Review of a nanobody design against bacterial ribosomal protein bL21

The starting design was a 119-residue nanobody (VHH) modelled against strands and adjoining loops of bL21, a protein of the bacterial large ribosomal subunit. Every structure and outcome here was computed, with nothing measured by experiment.

Target sequence: MEVYAIVDVGGHQLKIAPNSVLRVPRMSNEVGDAVGLDRVLILSNGKSVEVGKPYIEGKRLQAEVVRHGKEKKIVIFKKKRRKNYRRKKGHRQPFTEIRILDFPS

Starting design: QVQLVESGGGLVQPGGSLRLSCAASGSTSGISIMGWYRQAPGEQRESVASMRSDGNAYYADSVKGRFTISRDNAKNTVALQMNSLKPEDTAVYYCHAISKYGKRARVYWGQGTQVTVSS

Predicted complex (target, then binder):
Amino acid sequence: MEVYAIVDVGGHQLKIAPNSVLRVPRMSNEVGDAVGLDRVLILSNGKSVEVGKPYIEGKRLQAEVVRHGKEKKIVIFKKKRRKNYRRKKGHRQPFTEIRILDFPS
Amino acid sequence: QVQLVESGGGLVQPGGSLRLSCAASGSTSGISIMGWYRQAPGEQRESVASMRSDGNAYYADSVKGRFTISRDNAKNTVALQMNSLKPEDTAVYYCHAISKYGKRARVYWGQGTQVTVSS
């Protein structure tokens, strides 16, 4: 059985593994800081799966802030029902990369 | 309180090797991760490698295949074997640890050890 968790970070539901590195919306924490992930929806320890309602009470996953950055510029084209509607927008999403420290048992 | 002491830095030629070591002392129960960060002059501090108490390791992309982290939980030490060193590896290397107390976590830093890769 796979070891994993599902967490909600900043409104995004993310599947993570014990050694995952994740990009999340930019956080104010400094590189090297510890941050907690309290909104755990699902936790699999390899033998059983715990499911929250909606969050597992008392579960907190610690993570390390490993870097901050901005994603590369993205040109976004959207086509709507009306023809010739275009949207061209440069966008660089600020992010924080975090590494999951350990899984609670 | 946890105190971290690094050793093993120095001057080395490109392609050479160094081994960094770090020992944790004090209230060392609860240390969940030990690892290494580095900072070059004028740059932001960056993660190099880290290891959880269960042995799972993380490496920055820039050092994969060249650096190896190891950890001795009984002695609360972490080491970084650095092979195939390049001039861009020149930095102050800091030992780093995170310990957990219930739902709280505390972060500890060493004073740093200089690594210089130059011909």

Numbering runs sequentially along each chain and follows no antibody scheme. Binder I33 in CDR1, R52 in CDR2 and I98 in CDR3 gathered around target L101, with I98 also reaching target A34 and E64. Binder Y58 lay against target V21 and R99, and binder K100 against target Q62. The framework took part too: its Y37 hydrogen-bonded to target E64 and the V65 backbone, while its S47 and W109 rested on target V66 and G32, respectively.

1. R52F was computed to be unfavorable relative to the starting design. Phenylalanine kept contact with target P18 and L101 and reached N19 and D102, but gave up arginine's hydrogen bond to the P18 backbone and its contact with R99. Binder N56 also lost its backbone hydrogen bond to target R99, suggesting that the rigid ring fitted poorly.

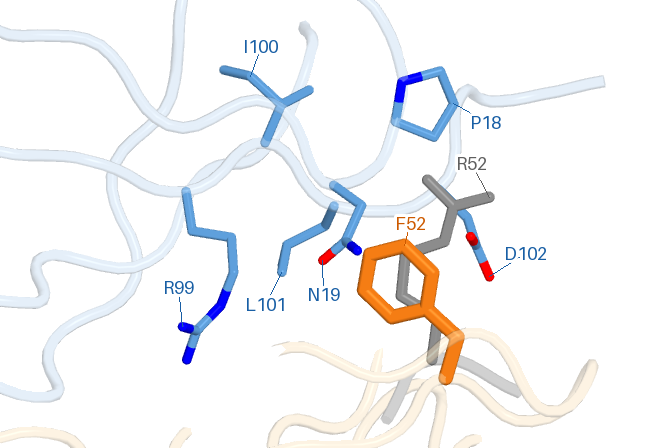
R52F, with the old side chain in gray, the new one in orange and target residues including P18, N19, R99 and L101 in blue. Here and below, any dashes link polar atoms that lie close in one sampled model; the text goes by what most predictions agree on, which may be fewer bonds.

2. K100I was computed to be favorable and was carried forward. Lysine had touched only target Q62, whereas isoleucine reached L101 as well, plausibly extending the nonpolar cover over that leucine. Binder S32 gained a hydrogen bond to target D102, although binder R52 and N56 lost contacts with target R99.

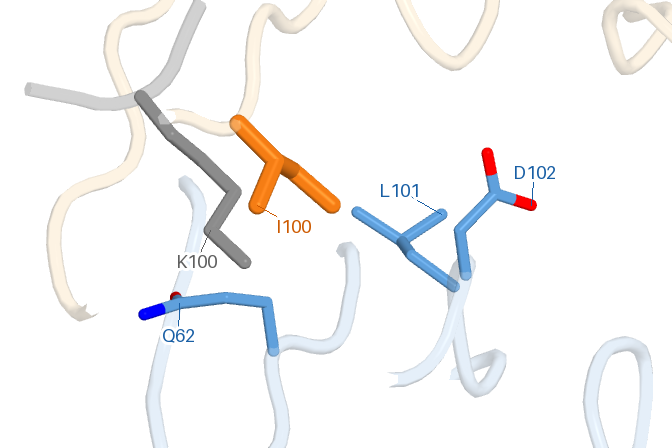
K100I beside target Q62, L101 and D102.

3. I33M came out neutral against the best design so far and was not kept. Methionine lay on target L101 as isoleucine had, so the longer nonpolar chain found no new partner. Binder I98 lost its contact with target A34.

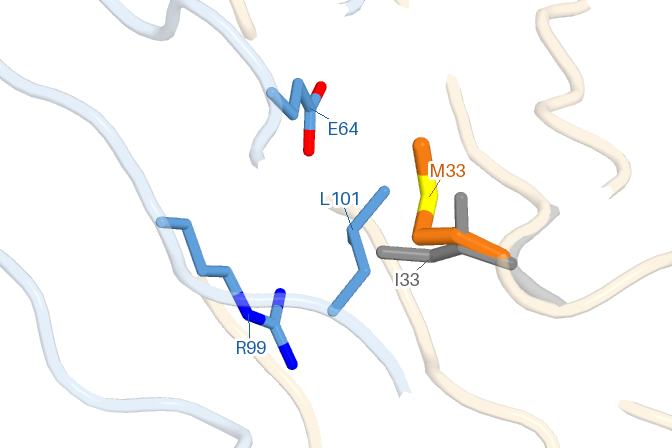
I33M beside target E64, R99 and L101.

4. I98R was computed to be strongly unfavorable. Isoleucine had nestled among target A34, E64 and L101, and a long, charged side chain may have suited that partly nonpolar spot badly. The candidate could not be placed reliably on the target, so its contacts offered no check on that idea.

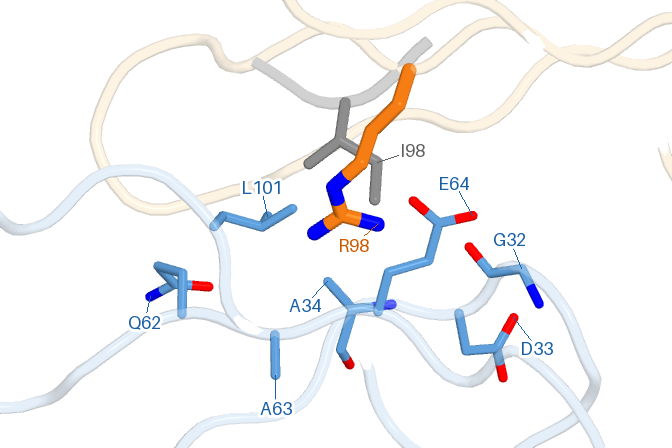
I98R among target residues including A34, Q62, E64 and L101.

5. The CDR1 change S32Y was computed to be unfavorable. Tyrosine preserved a hydrogen bond to target D102 and added packing against L101 and D102. However, binder I100 came off target L101 and binder A105 off target Q62, so the ring may have made its contacts at the expense of CDR3.

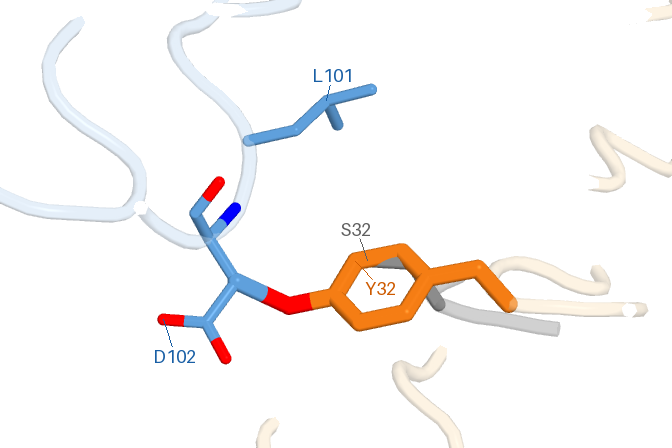
S32Y beside target L101 and D102.

6. I33N was computed to be favorable and joined K100I in the best design so far. Asparagine retained isoleucine's contact with target L101 and added hydrogen bonds to target E64 and R99. An amide can both donate and accept, which probably suited this neighboring acid and base. The backbone of binder N56 also regained its bond to target R99.

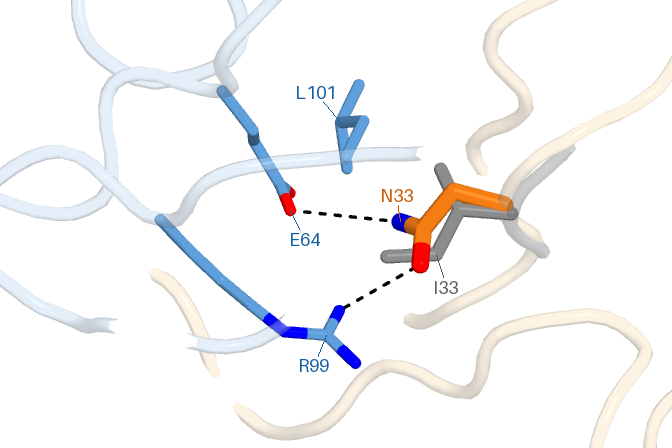
I33N with target E64, R99 and L101.

7. In CDR2, S50R was computed to be unfavorable. Serine had hydrogen-bonded to target R99. Arginine formed a salt bridge with target E64 but brought its positive charge close to R99, and binder Y58 lost its hold on target V21 and V66. Repulsion and crowding likely outweighed the new pairing.

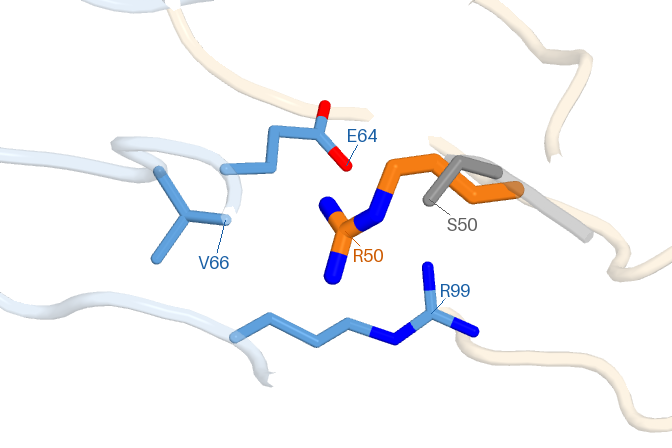
S50R with target E64, V66 and R99.

8. The candidate carrying I98L was computed to be unfavorable. Leucine met the same target residues, A34, E64 and L101, but binder A105 and V107 lost contact with target Q62 and A34, respectively, and the backbone bond from binder N56 to target R99 disappeared. Moving the side chain's branch point may have shifted how CDR3 settled.

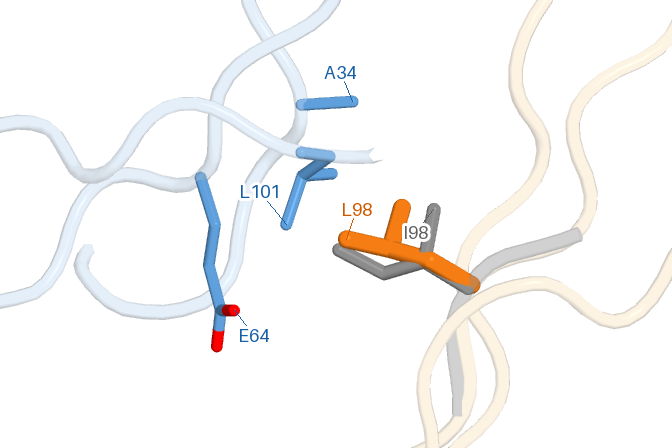
I98L among target A34, E64 and L101.

9. R52L was computed to be favorable and was kept alongside I33N+K100I. Arginine had by then been touching target P18 and forming a salt bridge with D102. Leucine gave up the bridge and fitted against target P18, N19, R99 and L101, while binder S32 and S53 gained hydrogen bonds to target D102. A medium-sized aliphatic group apparently seated these loops better than arginine or the earlier phenylalanine.

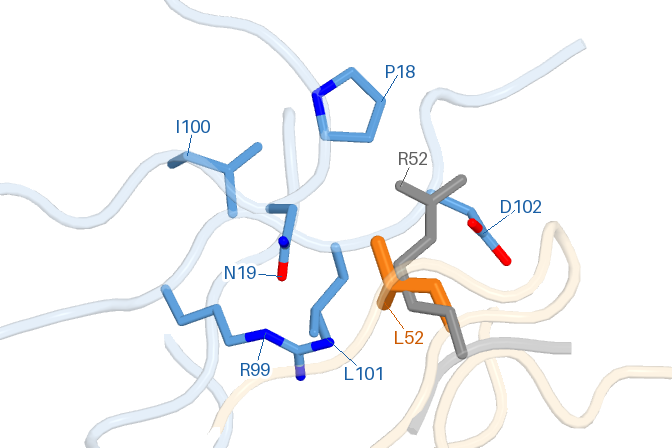
R52L among target residues including P18, N19, R99, L101 and D102.

10. I98R, now made on I33N+R52L+K100I, was computed to be strongly unfavorable. Arginine kept isoleucine's packing partners and formed a salt bridge with target E64. Yet hydrogen bonds from binder N33 to target R99 and from binder S32 to the target D102 backbone were lost, as was the packing of binder H96 against target G32. Accommodating the larger, charged residue seemed to disturb its surroundings.

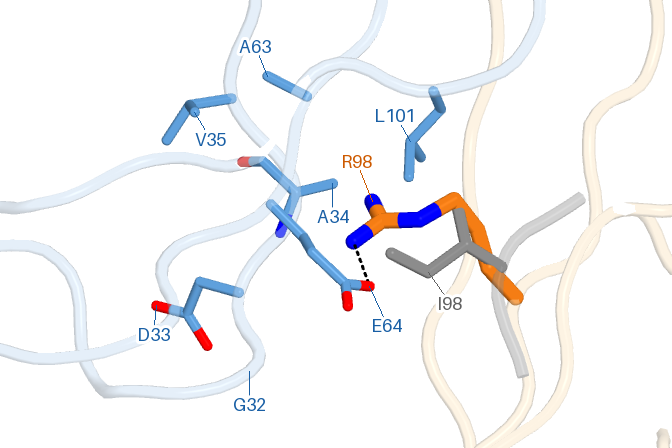
I98R with target residues including G32, A34, E64 and L101.

11. S50Q was computed to be unfavorable by a wide margin. No dependable bound arrangement emerged, leaving the new contacts unknown. Taken with S50R, the result suggested that serine's bond to target R99 occupied a space too tight for a long side chain.

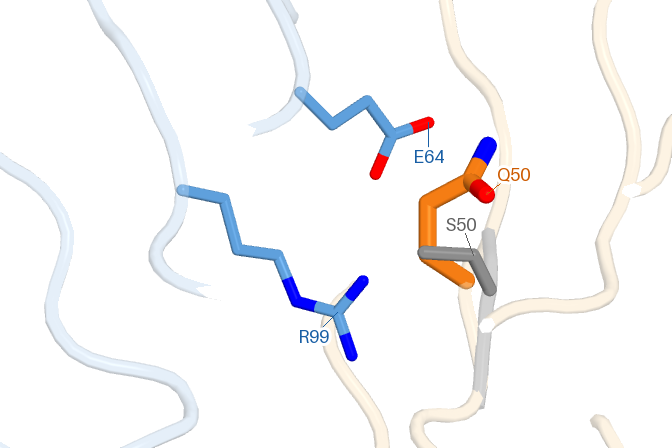
S50Q laid onto the earlier design's pose, beside target E64 and R99.

12. A57M was computed to be neutral, and alanine stayed. Both residues hydrogen-bonded to target N19 through the binder backbone, which probably explained why the side chain mattered little.

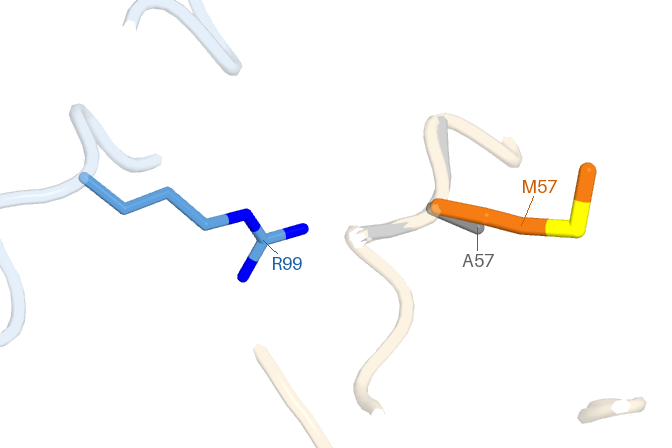
A57M shown with target R99.

13. For N33Q, the computed outcome was strongly unfavorable. Asparagine had linked target E64 and R99, whereas the glutamine candidate had no trustworthy placement. Since methionine had been tolerated here earlier, length alone was an unlikely cause. The extra methylene may instead have carried the amide out of register with its partners.

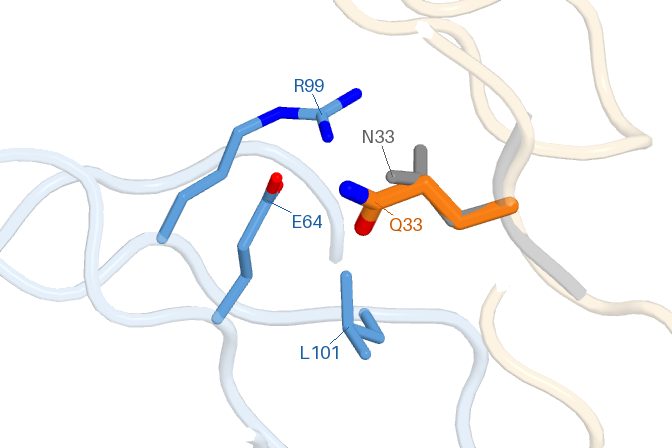
N33Q laid onto the earlier design's pose, beside target E64, R99 and L101.

14. S32D was computed to be highly unfavorable. Serine had hydrogen-bonded to both the side chain and backbone of target D102. The new complex was too uncertain to inspect, but repulsion between neighboring carboxylates was a reasonable explanation.

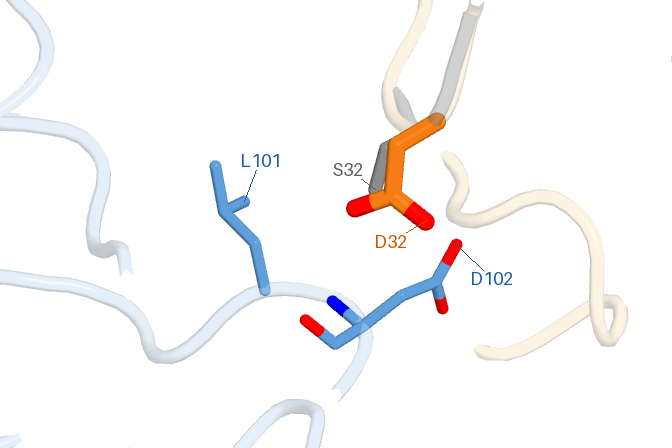
S32D overlaid on the earlier design's pose, with target L101 and D102.

15. S32E was likewise computed to be strongly unfavorable, and its position on the target was unresolved. Like aspartate, glutamate would replace serine's hydrogen-bond donor with a negative charge near target D102, and its longer reach apparently brought no relief.

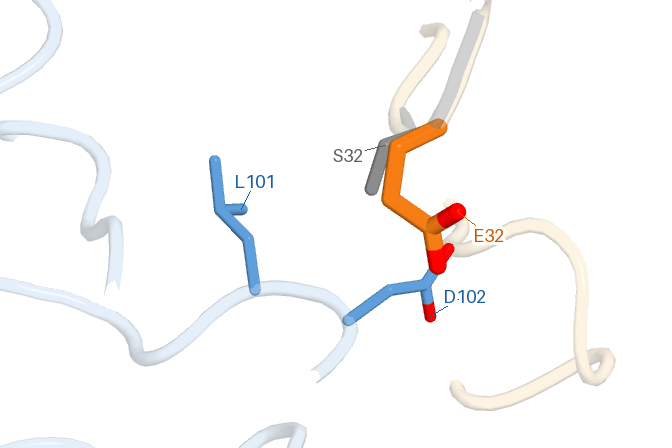
S32E overlaid on the earlier design's pose, with target L101 and D102.

16. The CDR3 change R104H was computed to be neutral and was not adopted. Arginine and histidine each only grazed target Q62, consistent with a position at the fringe of the interface.

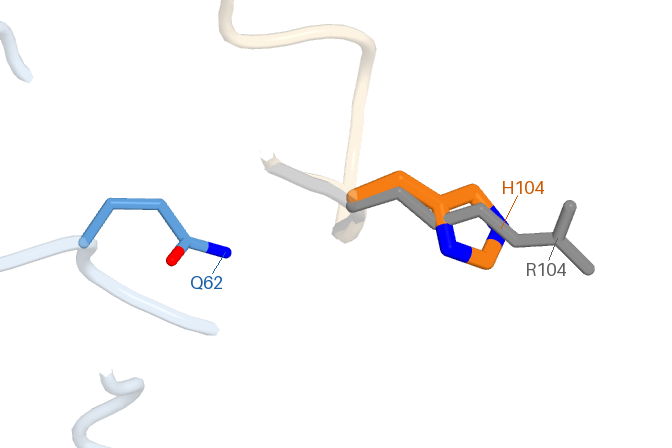
R104H beside target Q62.

The best design overall was I33N+R52L+K100I. It was computed to be far more favorable than the start, and its interface was predicted with confidence.

Final design: QVQLVESGGGLVQPGGSLRLSCAASGSTSGISNMGWYRQAPGEQRESVASMLSDGNAYYADSVKGRFTISRDNAKNTVALQMNSLKPEDTAVYYCHAISIYGKRARVYWGQGTQVTVSS

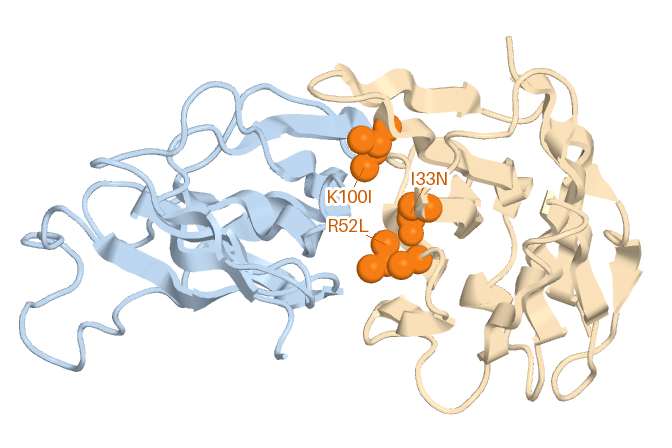
The whole final complex, with the target in pale blue, the binder in pale orange and the side chains of I33N+R52L+K100I as orange spheres.

For this target, the predictions favored a cluster of medium-sized aliphatic side chains around target L101, supplied by binder L52, I98 and I100. Beside it, they favored short, uncharged polar residues facing the target's charges: binder N33 for target E64 and R99, binder S50 for target R99, and binder S32 for target D102. Binder Y37, Y58, H96 and W109 also carried the modelled interface but were never varied, while binder positions 57 and 104 each tolerated the one change tried.

The predictions argued against acids or tyrosine at binder position 32, glutamine at 33, long side chains at 50, phenylalanine at 52, and arginine or even leucine at 98. Salt bridges were a poor guide to predicted binding: both candidates that added one to target E64 were unfavorable, and the change that traded the bridge to target D102 for leucine packing was favorable. The models generally preferred side chains whose size and shape left the neighboring contacts in place.